Edits to a nanobody designed against an Hpt domain-containing protein

The target was an Hpt domain-containing protein from Victivallis.

Target sequence: MKEMIVAYIRDNMGLDEEFAGELIDDYRSTITEYIGKAHAAIEASDAAEMRRIGHTIKGFSANIGAEPVRVLGLKLQEAGEAGDVAAGSGLVEEIEGAISAL

Starting nanobody, numbered sequentially rather than by an antibody scheme: QVQLVETGGGLVQPGGSLRLSCAASGFDISENIMGWARQVPGKGLEWVSYIFISGKEHYQDSVKGRFTISRDNAKSTVYLQMNSLKPEDTAVYYCATWSDDDDSGGPIQSWGQGTQVTVSS

This is the structural model for those sequences.
């Protein structure tokens, strides 16, 4: 995933690889914060908040080309729209696993 | 529909200052990376500055310490404060974003019409 993000940043944002590391660090920190918020929303059975967090994770990931996490964020958003809080825990764990590999 | 409108350009003397504004509509600027690029006469586009979702700012070396990017989320507006302007800063300045396309689920690069900045003695 890291090489894909670096290529995306270079090809689509016009930034060189020196700056890609800073973007990736900022992205990882931001998604980690939202993982914590997602866990809290799931524990509270707050489907609307889970939807909002999923949408935010999807958007952050799209901005830097983190496609695997963008897809997971979209799924988390869709689960929240459906009121399916139970599906959220597995999706958040997948997002956490993807971020830890950065 | 995503729209970006740049304003605030003009003619200034070397050492002068300008503040560019980018009015954004159709998306939430707080959830997107926002940036400024410029088209220098006779050259391609080059990035100038980005503001990340976290609020962290990034600048190309030639403008660092002279330019400041900022945003006002309540007004959906991004600013570029340009100080100590030089003739080589002469360009058309564009506001840019990478917004998510809810219909396709993929990223879309968008930018406005641009605003001219001319630095001449």
């Amino acid at each position: 995933m890291k090489e894909m993000i670096v290529a995306y940043i270079r090809d689509n944002m016009g930034l060189d690889e020196e700056f890609a590391g800073e973007l990736i660090d900022d992205y990882r920190s931001t998604i980690t914060e939202y993982i914590g918020k997602a866990h809290a929303a799931i524990e509270a059975s707050d489907a609307a908040e889970m939807r909002r967090i999923g949408h935010t994770i999807k958007g952050f990931s799209a901005n830097i080309g983190a496609e695997p996490v963008r897809v997971l964020g979209l799924k988390l958003q869709e689960a929240g729209e459906a009121g399916d809080v139970a599906a959220g825990s597995g999706l958040v764990e997948e997002i956490e696993g993807a971020i830890s590999a950065l | 529909q995503v729209q970006l409108v740049e304003t605030g350009g003009g003619l200034v003397q070397p050492g002068g200052s300008l503040r560019l504004s980018c009015a954004a509509s159709g998306f939430d600027i707080s959830e997107n990376i926002m940036g400024w690029a410029r088209q220098v006469p006779g050259k391609g586009l080059e990035w100038v500055s980005y503001i990340f979702i976290s609020g962290k700012e990034h600048y190309q070396d030639s403008v660092k310490g002279r330019f400041t990017i900022s945003r006002d989320n309540a007004k959906s507006t991004v600013y570029l404060q340009m100080n100590s302007l030089k003739p080589e800063d002469t360009a058309v300045y564009y506001c840019a974003t990478w917004s998510d396309d809810d219909d396709s689920g993929g990223p879309i690069q968008s930018w406005g019409q641009g605003t001219q900045v001319t630095v001449s003695s």

All structures and binding outcomes below were computed predictions, not measurements.

The first mutant combined Y50R, I53V and S54Y in CDR2 of the starting design, the initial template. Y50 had hydrogen-bonded to the backbone of target M13 and contacted L15, I53 had packed against target F60, and S54 had hydrogen-bonded to target D26. The predicted verdict was essentially unchanged binding, and the template stayed. R50 kept the backbone bond, V53 still met F60, and Y54 lay across target L23, D26, Y27, T30 and I64. The pose shifted, and gains may have been offset as binder W47 left target L15 and binder F52 and K56 stopped packing on D26.

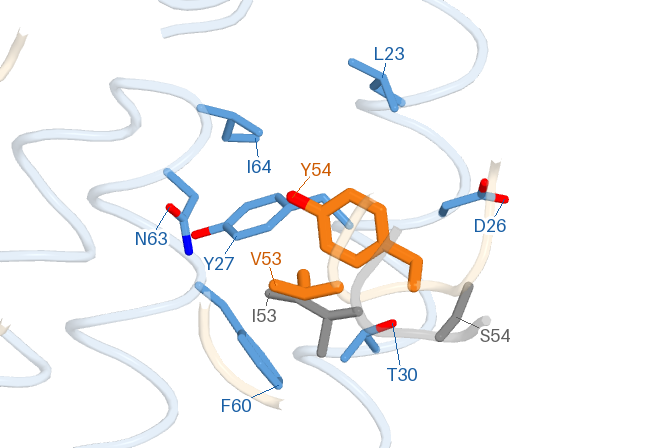
S54Y and I53V near target D26, Y27 and F60, with old side chains gray, new ones orange and target residues blue. In every panel, a dashed line is a polar contact in that particular model; a bond that most other predictions lack is treated as absent in the text.

W98F changed a CDR3 tryptophan that had packed against target M13 and N63 and hydrogen-bonded to the N12 backbone. In silico, the edit had little effect on affinity and was not kept. F98 touched the same residues and made a backbone hydrogen bond to N63, as binder N32 also bonded to N63. The bond to N12 appeared dispensable.

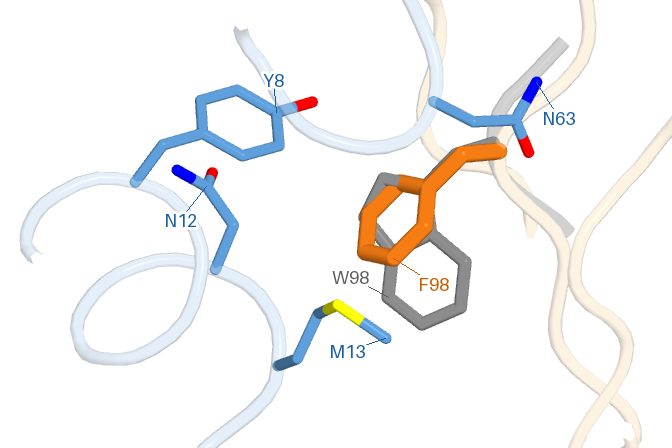
W98F beside target N12, M13 and N63.

The next mutant carried I33N, I53M and P107W. In CDR1, I33 had contacted target M13 and N63, bonding to the latter through its backbone; I53 had met target F60, and P107 in CDR3 had met target A62. Swapped into the template, these edits impaired predicted binding and were dropped. The complex could not be modeled reliably, so no single edit could be blamed.

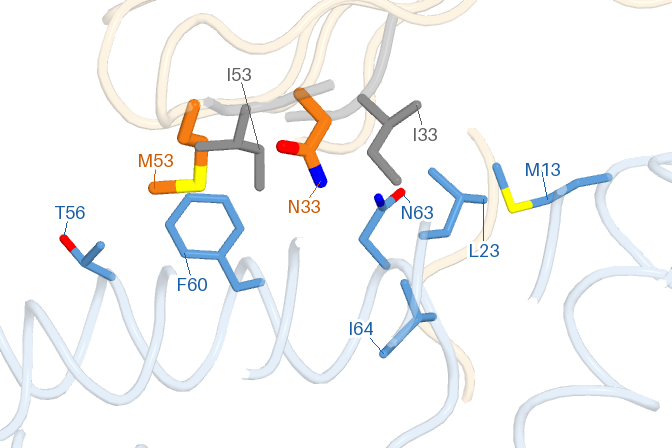
I33N and I53M near target M13, F60 and N63.

W98S removed the ring that had rested on target M13 and N63. The computed call was that binding stayed about flat, leaving the template in place. S98 hydrogen-bonded to N63, while binder I33 lost its backbone bond there. Since both phenylalanine and serine were tolerated, bulk at this position seemed to matter little.

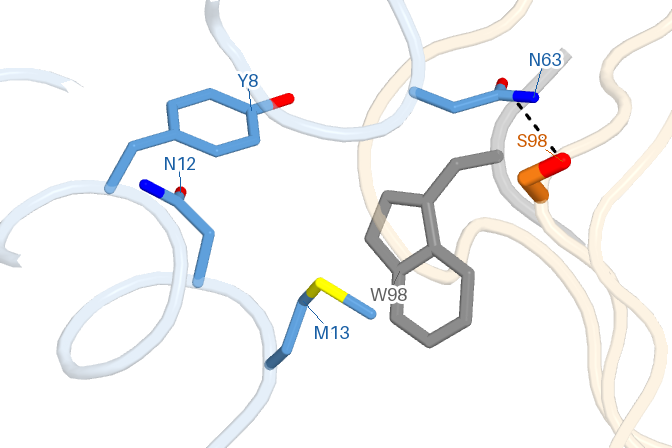
W98S beside target N12, M13 and N63.

F52H replaced the CDR2 phenylalanine that had packed against target L23 and D26. As modeled, it appeared to impair binding and was discarded. No dependable pose emerged. The smaller, more polar histidine may have been a poor partner for the leucine, although there were no contacts to confirm this.

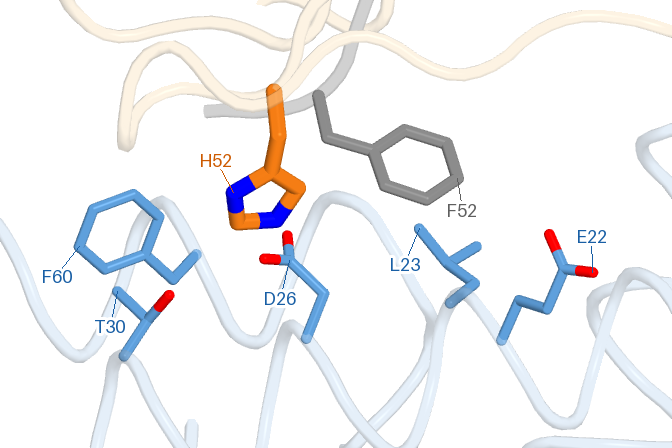
F52H near target L23 and D26.

F52T and I53A shortened neighboring side chains that had covered target L23 and D26, and target F60, respectively. With both included, the binder was predicted to underperform the template, which was retained. Its placement on the target was uncertain. Loss of nonpolar surface from CDR2 was a plausible cause, but the edits were not separated.

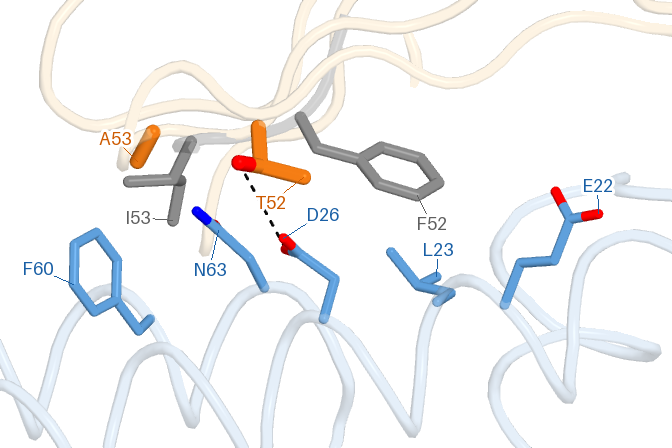
F52T and I53A near target L23, D26 and F60.

Y50G was paired with G105F. Y50 had engaged the target's M13 backbone and L15, whereas G105 in CDR3 had made no lasting contact. The predicted verdict was reduced binding, and neither edit was kept. The model did not settle on a pose. Either removing the tyrosine's contacts or restricting a flexible glycine could have been responsible.

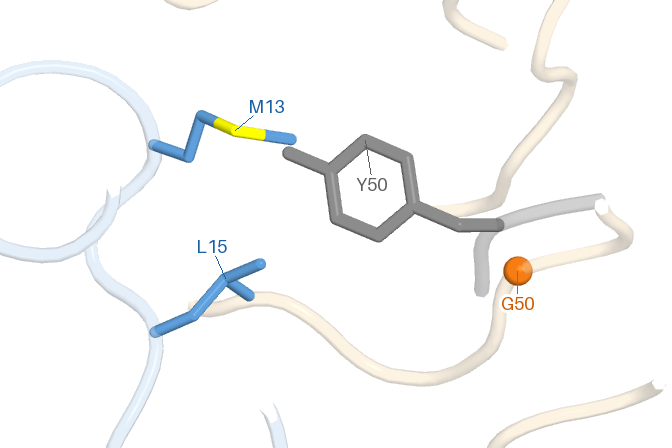
Y50G beside target M13 and L15.

D100K reversed the charge of a CDR3 aspartate that had formed a salt bridge with target K58 and contacted A62. In silico, affinity barely changed, and the template stood. K100 only grazed target N63, and binder I33 lost its backbone bond to that residue. The salt bridge apparently contributed little, as is common for charge pairs exposed to water.

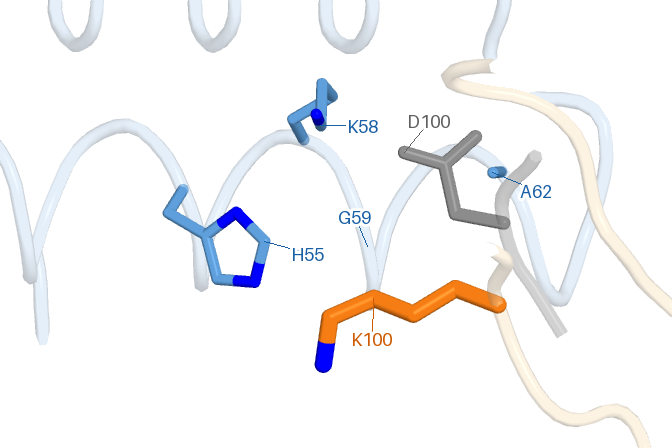
D100K near target K58 and A62.

E31F and D100F replaced acidic residues with aromatic ones. E31 in CDR1 had only brushed target H55, T56, G59, F60 and N63, while D100 had paired with target K58. Introduced into the template, the edits left predicted binding much the same and were not adopted. F31 made no persistent contact, F100 merely skimmed N63, and binder I33 again lost its backbone bond. Neither ring seemed to find a surface to cover.

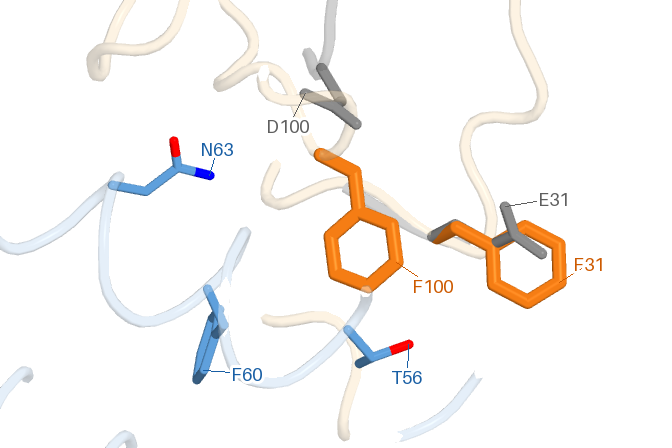
D100F and E31F near target T56, F60 and N63, with the old binder laid onto the new pose.

S54Y was next combined with H58W, also in CDR2. S54 had bonded to target D26, and H58 had contacted target F19 and hydrogen-bonded to E22. The computed call was that binding went up, and this mutant became the template. Y54 packed against target D26 and Y27, and W58 covered L15 and F19. In a shifted pose, binder F52 gained target M13 and F19 and binder K56 gained F19; both stopped packing on D26, and framework W47 left L15. Fuller burial of this nonpolar patch probably helped, though neither edit was made alone.

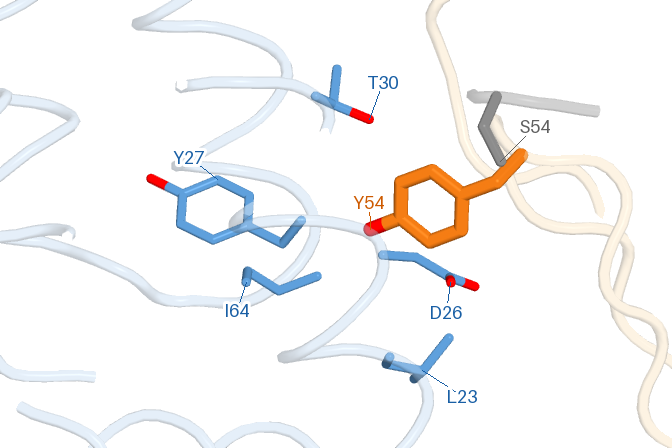
S54Y near target L23, D26 and Y27.

I33T put a hydroxyl where isoleucine had packed against target M13 and N63. In the model it appeared to leave binding largely unaffected, so the template was unchanged. T33 kept the M13 contact and the backbone bond to N63 and added a further hydrogen bond to N63, which binder I53 now also touched. The polar gain may simply have balanced the lost packing.

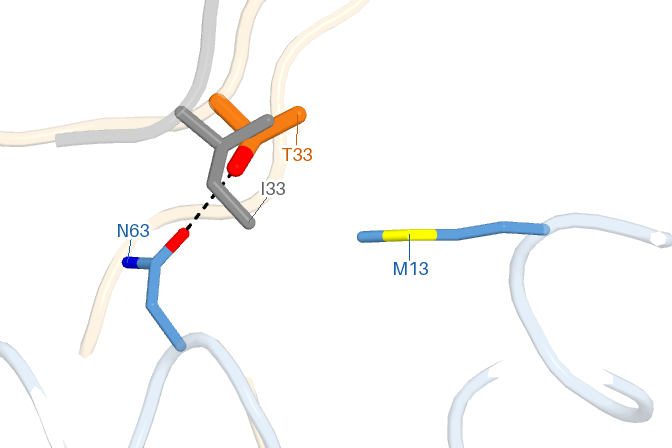
I33T beside target M13 and N63.

I33L, Y50I and F52Q were made together. I33 had engaged target M13 and N63, Y50 target M13 and L15, and F52 target M13, F19 and L23. With these included, the binder was expected to fall short of the template, and they were dropped. L33 touched only N63, I50 met L15 and F19, and Q52 met D26. The pose moved, restoring binder W47 to L15 but pulling binder Y54 off target D26 and Y27 and binder K56 off F19. All the edited positions had let go of M13, a likely reason for the decline.

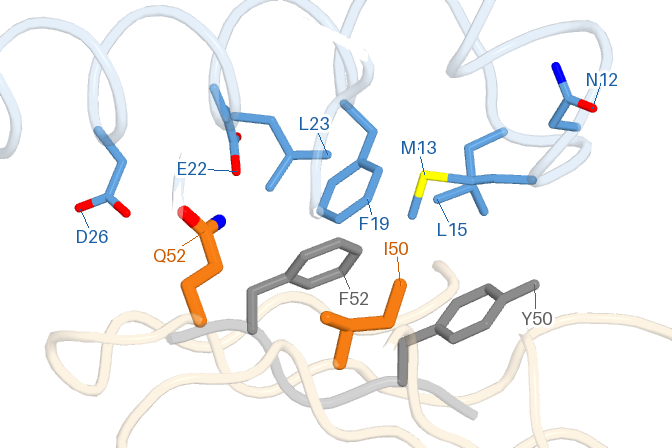
F52Q and Y50I near target M13, L15, F19 and D26.

I33T returned alongside K56R and P107L. In the template, I33 had contacted target M13 and N63, K56 in CDR2 had lain against target F19 and formed a salt bridge with E22, and P107 had touched target Y8. The predicted verdict was improved binding, and all three edits entered the template. T33 again added a bond to N63, R56 reached target L23 and bridged both E22 and D26, and L107 covered Y8 and A62. Binder D100 also regained its salt bridge with target K58. As I33T alone had been neutral, the gain probably involved arginine's broader charged group, leucine's longer reach, or both.

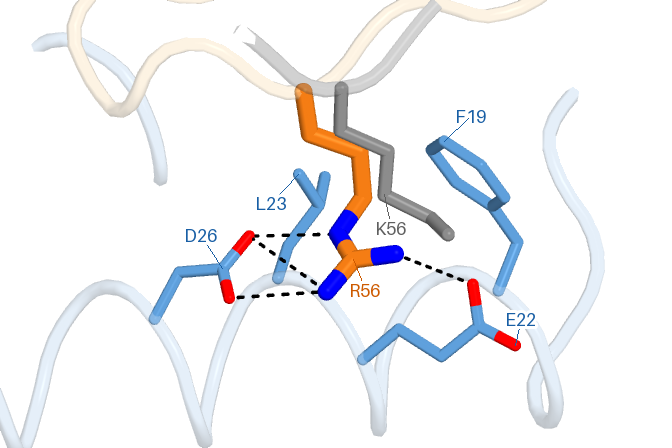
K56R among target F19, E22, L23 and D26.

W58Y reduced the ring that had covered target L15 and F19. In silico, it lowered affinity, and tryptophan was retained. Y58 touched the same residues, so the contacts alone did not explain the loss. The broader indole presumably buried them more completely.

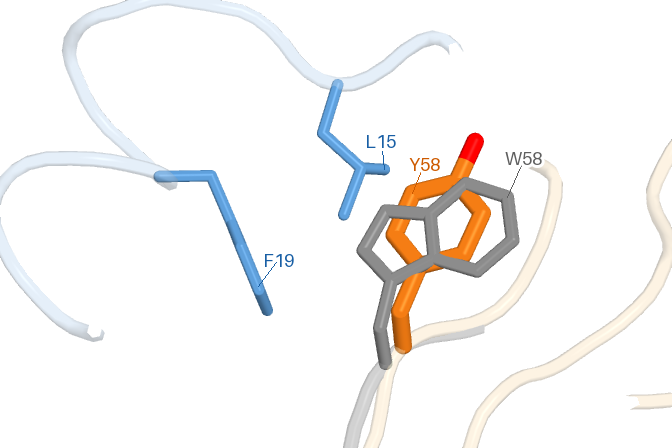
W58Y against target L15 and F19.

D102E lengthened a CDR3 acid that had formed a salt bridge with target K58. Placed in the template, it did not appreciably alter predicted binding and was not carried forward. E102 made the same bridge, suggesting that the flexible lysine accommodated either length.

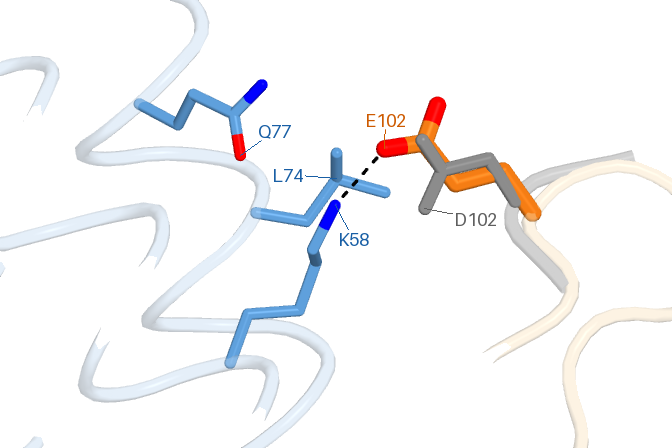
D102E beside target K58.

Another mutant combined N32E, R56Y and G105Y. N32 in CDR1 had grazed target N63, R56 had bridged target E22 and D26, and the G105 backbone had bonded to target R70. The computed call was that binding fell sharply, and the template was kept. No trustworthy pose was obtained. Tyrosine could not have reproduced the arginine's salt bridges, but the added acid or the loss of glycine may have mattered as well.

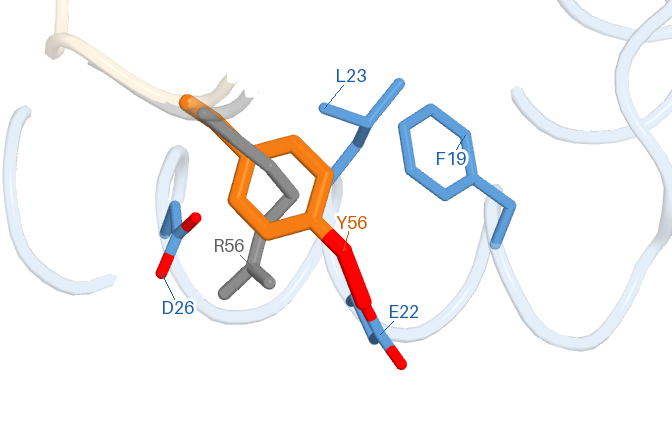
R56Y near target F19, E22 and D26.

R56L, W58Y and L107A altered the residues that had met, respectively, target E22 and D26 with nearby F19 and L23, target L15 and F19, and target Y8 and A62. As modeled, the set appeared to weaken binding and was not adopted. L56 packed against F19, E22 and L23 without salt bridges, Y58 kept its partners, and A107 scarcely reached Y8 and A62. Because W58Y alone had been unfavorable, the cost of the other edits remained unclear.

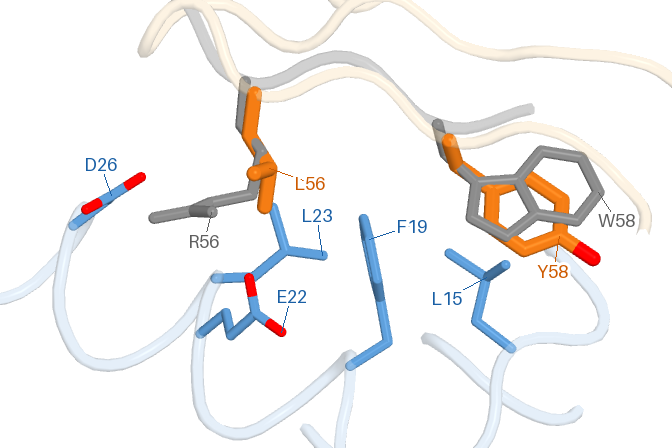
R56L and W58Y near target L15, F19, E22 and D26.

Y54S restored the original serine where tyrosine had spread over target D26, Y27, T30 and F60 and bonded to the F60 backbone. With this edit included, the binder was predicted to outbind the template, and it became the new one. S54 contacted and hydrogen-bonded to D26, while binder R56 lost touch with target L23. A small donor beside the aspartate seemed to suit this setting better than a ring with more contacts, hinting that H58W had driven the earlier joint gain.

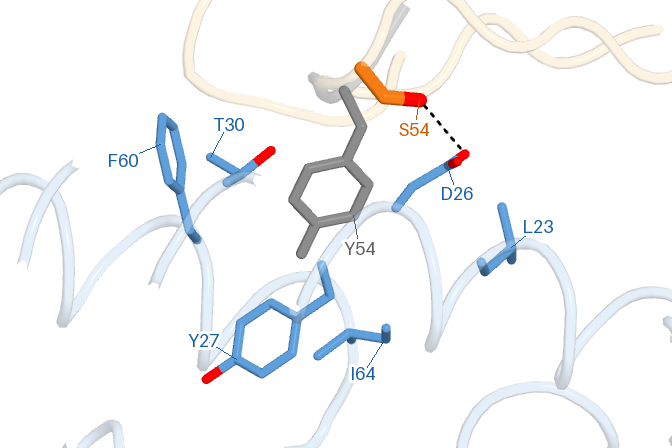
Y54S near target D26, Y27, T30 and F60.

S30R, F52Y and S54G were then combined. S30 in CDR1 had brushed target F60, F52 had sat among target M13, L15, F19 and L23, and S54 had bonded to target D26. The predicted verdict was greatly reduced binding, and the edits were discarded. The binder could not be placed with confidence. A hydroxyl in the nonpolar site around F52 and the lost bond to D26 were both possible causes, and an effect of R30 could not be excluded.

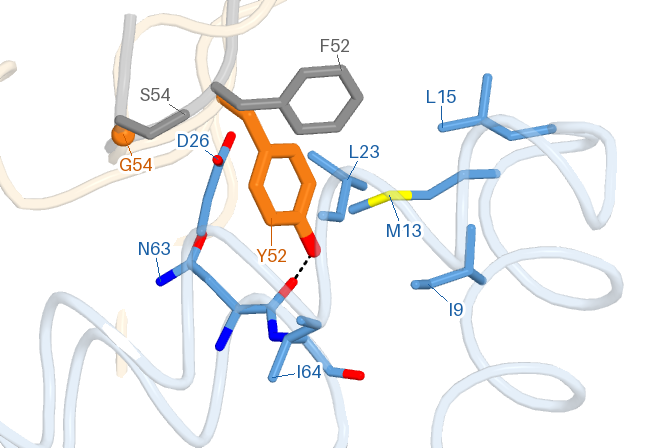
F52Y and S54G near target M13, L15, L23 and D26.

The best design overall was the Y54S mutant, which differed from the start by I33T, H58W, K56R and P107L. It was predicted to bind far better than the starting nanobody, with moderate confidence in the modeled interface.

Final sequence: QVQLVETGGGLVQPGGSLRLSCAASGFDISENTMGWARQVPGKGLEWVSYIFISGREWYQDSVKGRFTISRDNAKSTVYLQMNSLKPEDTAVYYCATWSDDDDSGGLIQSWGQGTQVTVSS

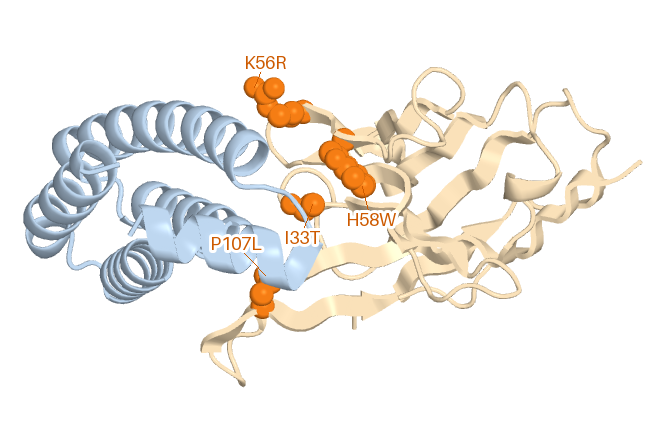
The final complex, with the target pale blue, the binder pale orange and side chains that differ from the start as orange spheres.

The predictions favored a binder whose CDR2 covered the target's nonpolar M13, L15, F19 and L23 with F52 and W58, supported by Y50 bonding to the M13 backbone and I53 against F60. At the neighboring target acids they favored serine at binder position 54, bonding to D26, and arginine at 56, bridging E22 and D26. Binder T33 engaged target M13 and N63, and L107 covered target Y8, A62 and N63, although neither these residues nor R56 had shown a benefit in isolation. Binder positions 98 and 100 tolerated very different side chains, and 102 accepted either acid.

The predictions argued against replacing F52, since every mutant that did so fared worse, against shrinking W58 to tyrosine, and against keeping tyrosine at 54 once the other edits were present. Uncharged residues at 56 and aromatic residues at 105 were also disfavored, though only in combination with other edits.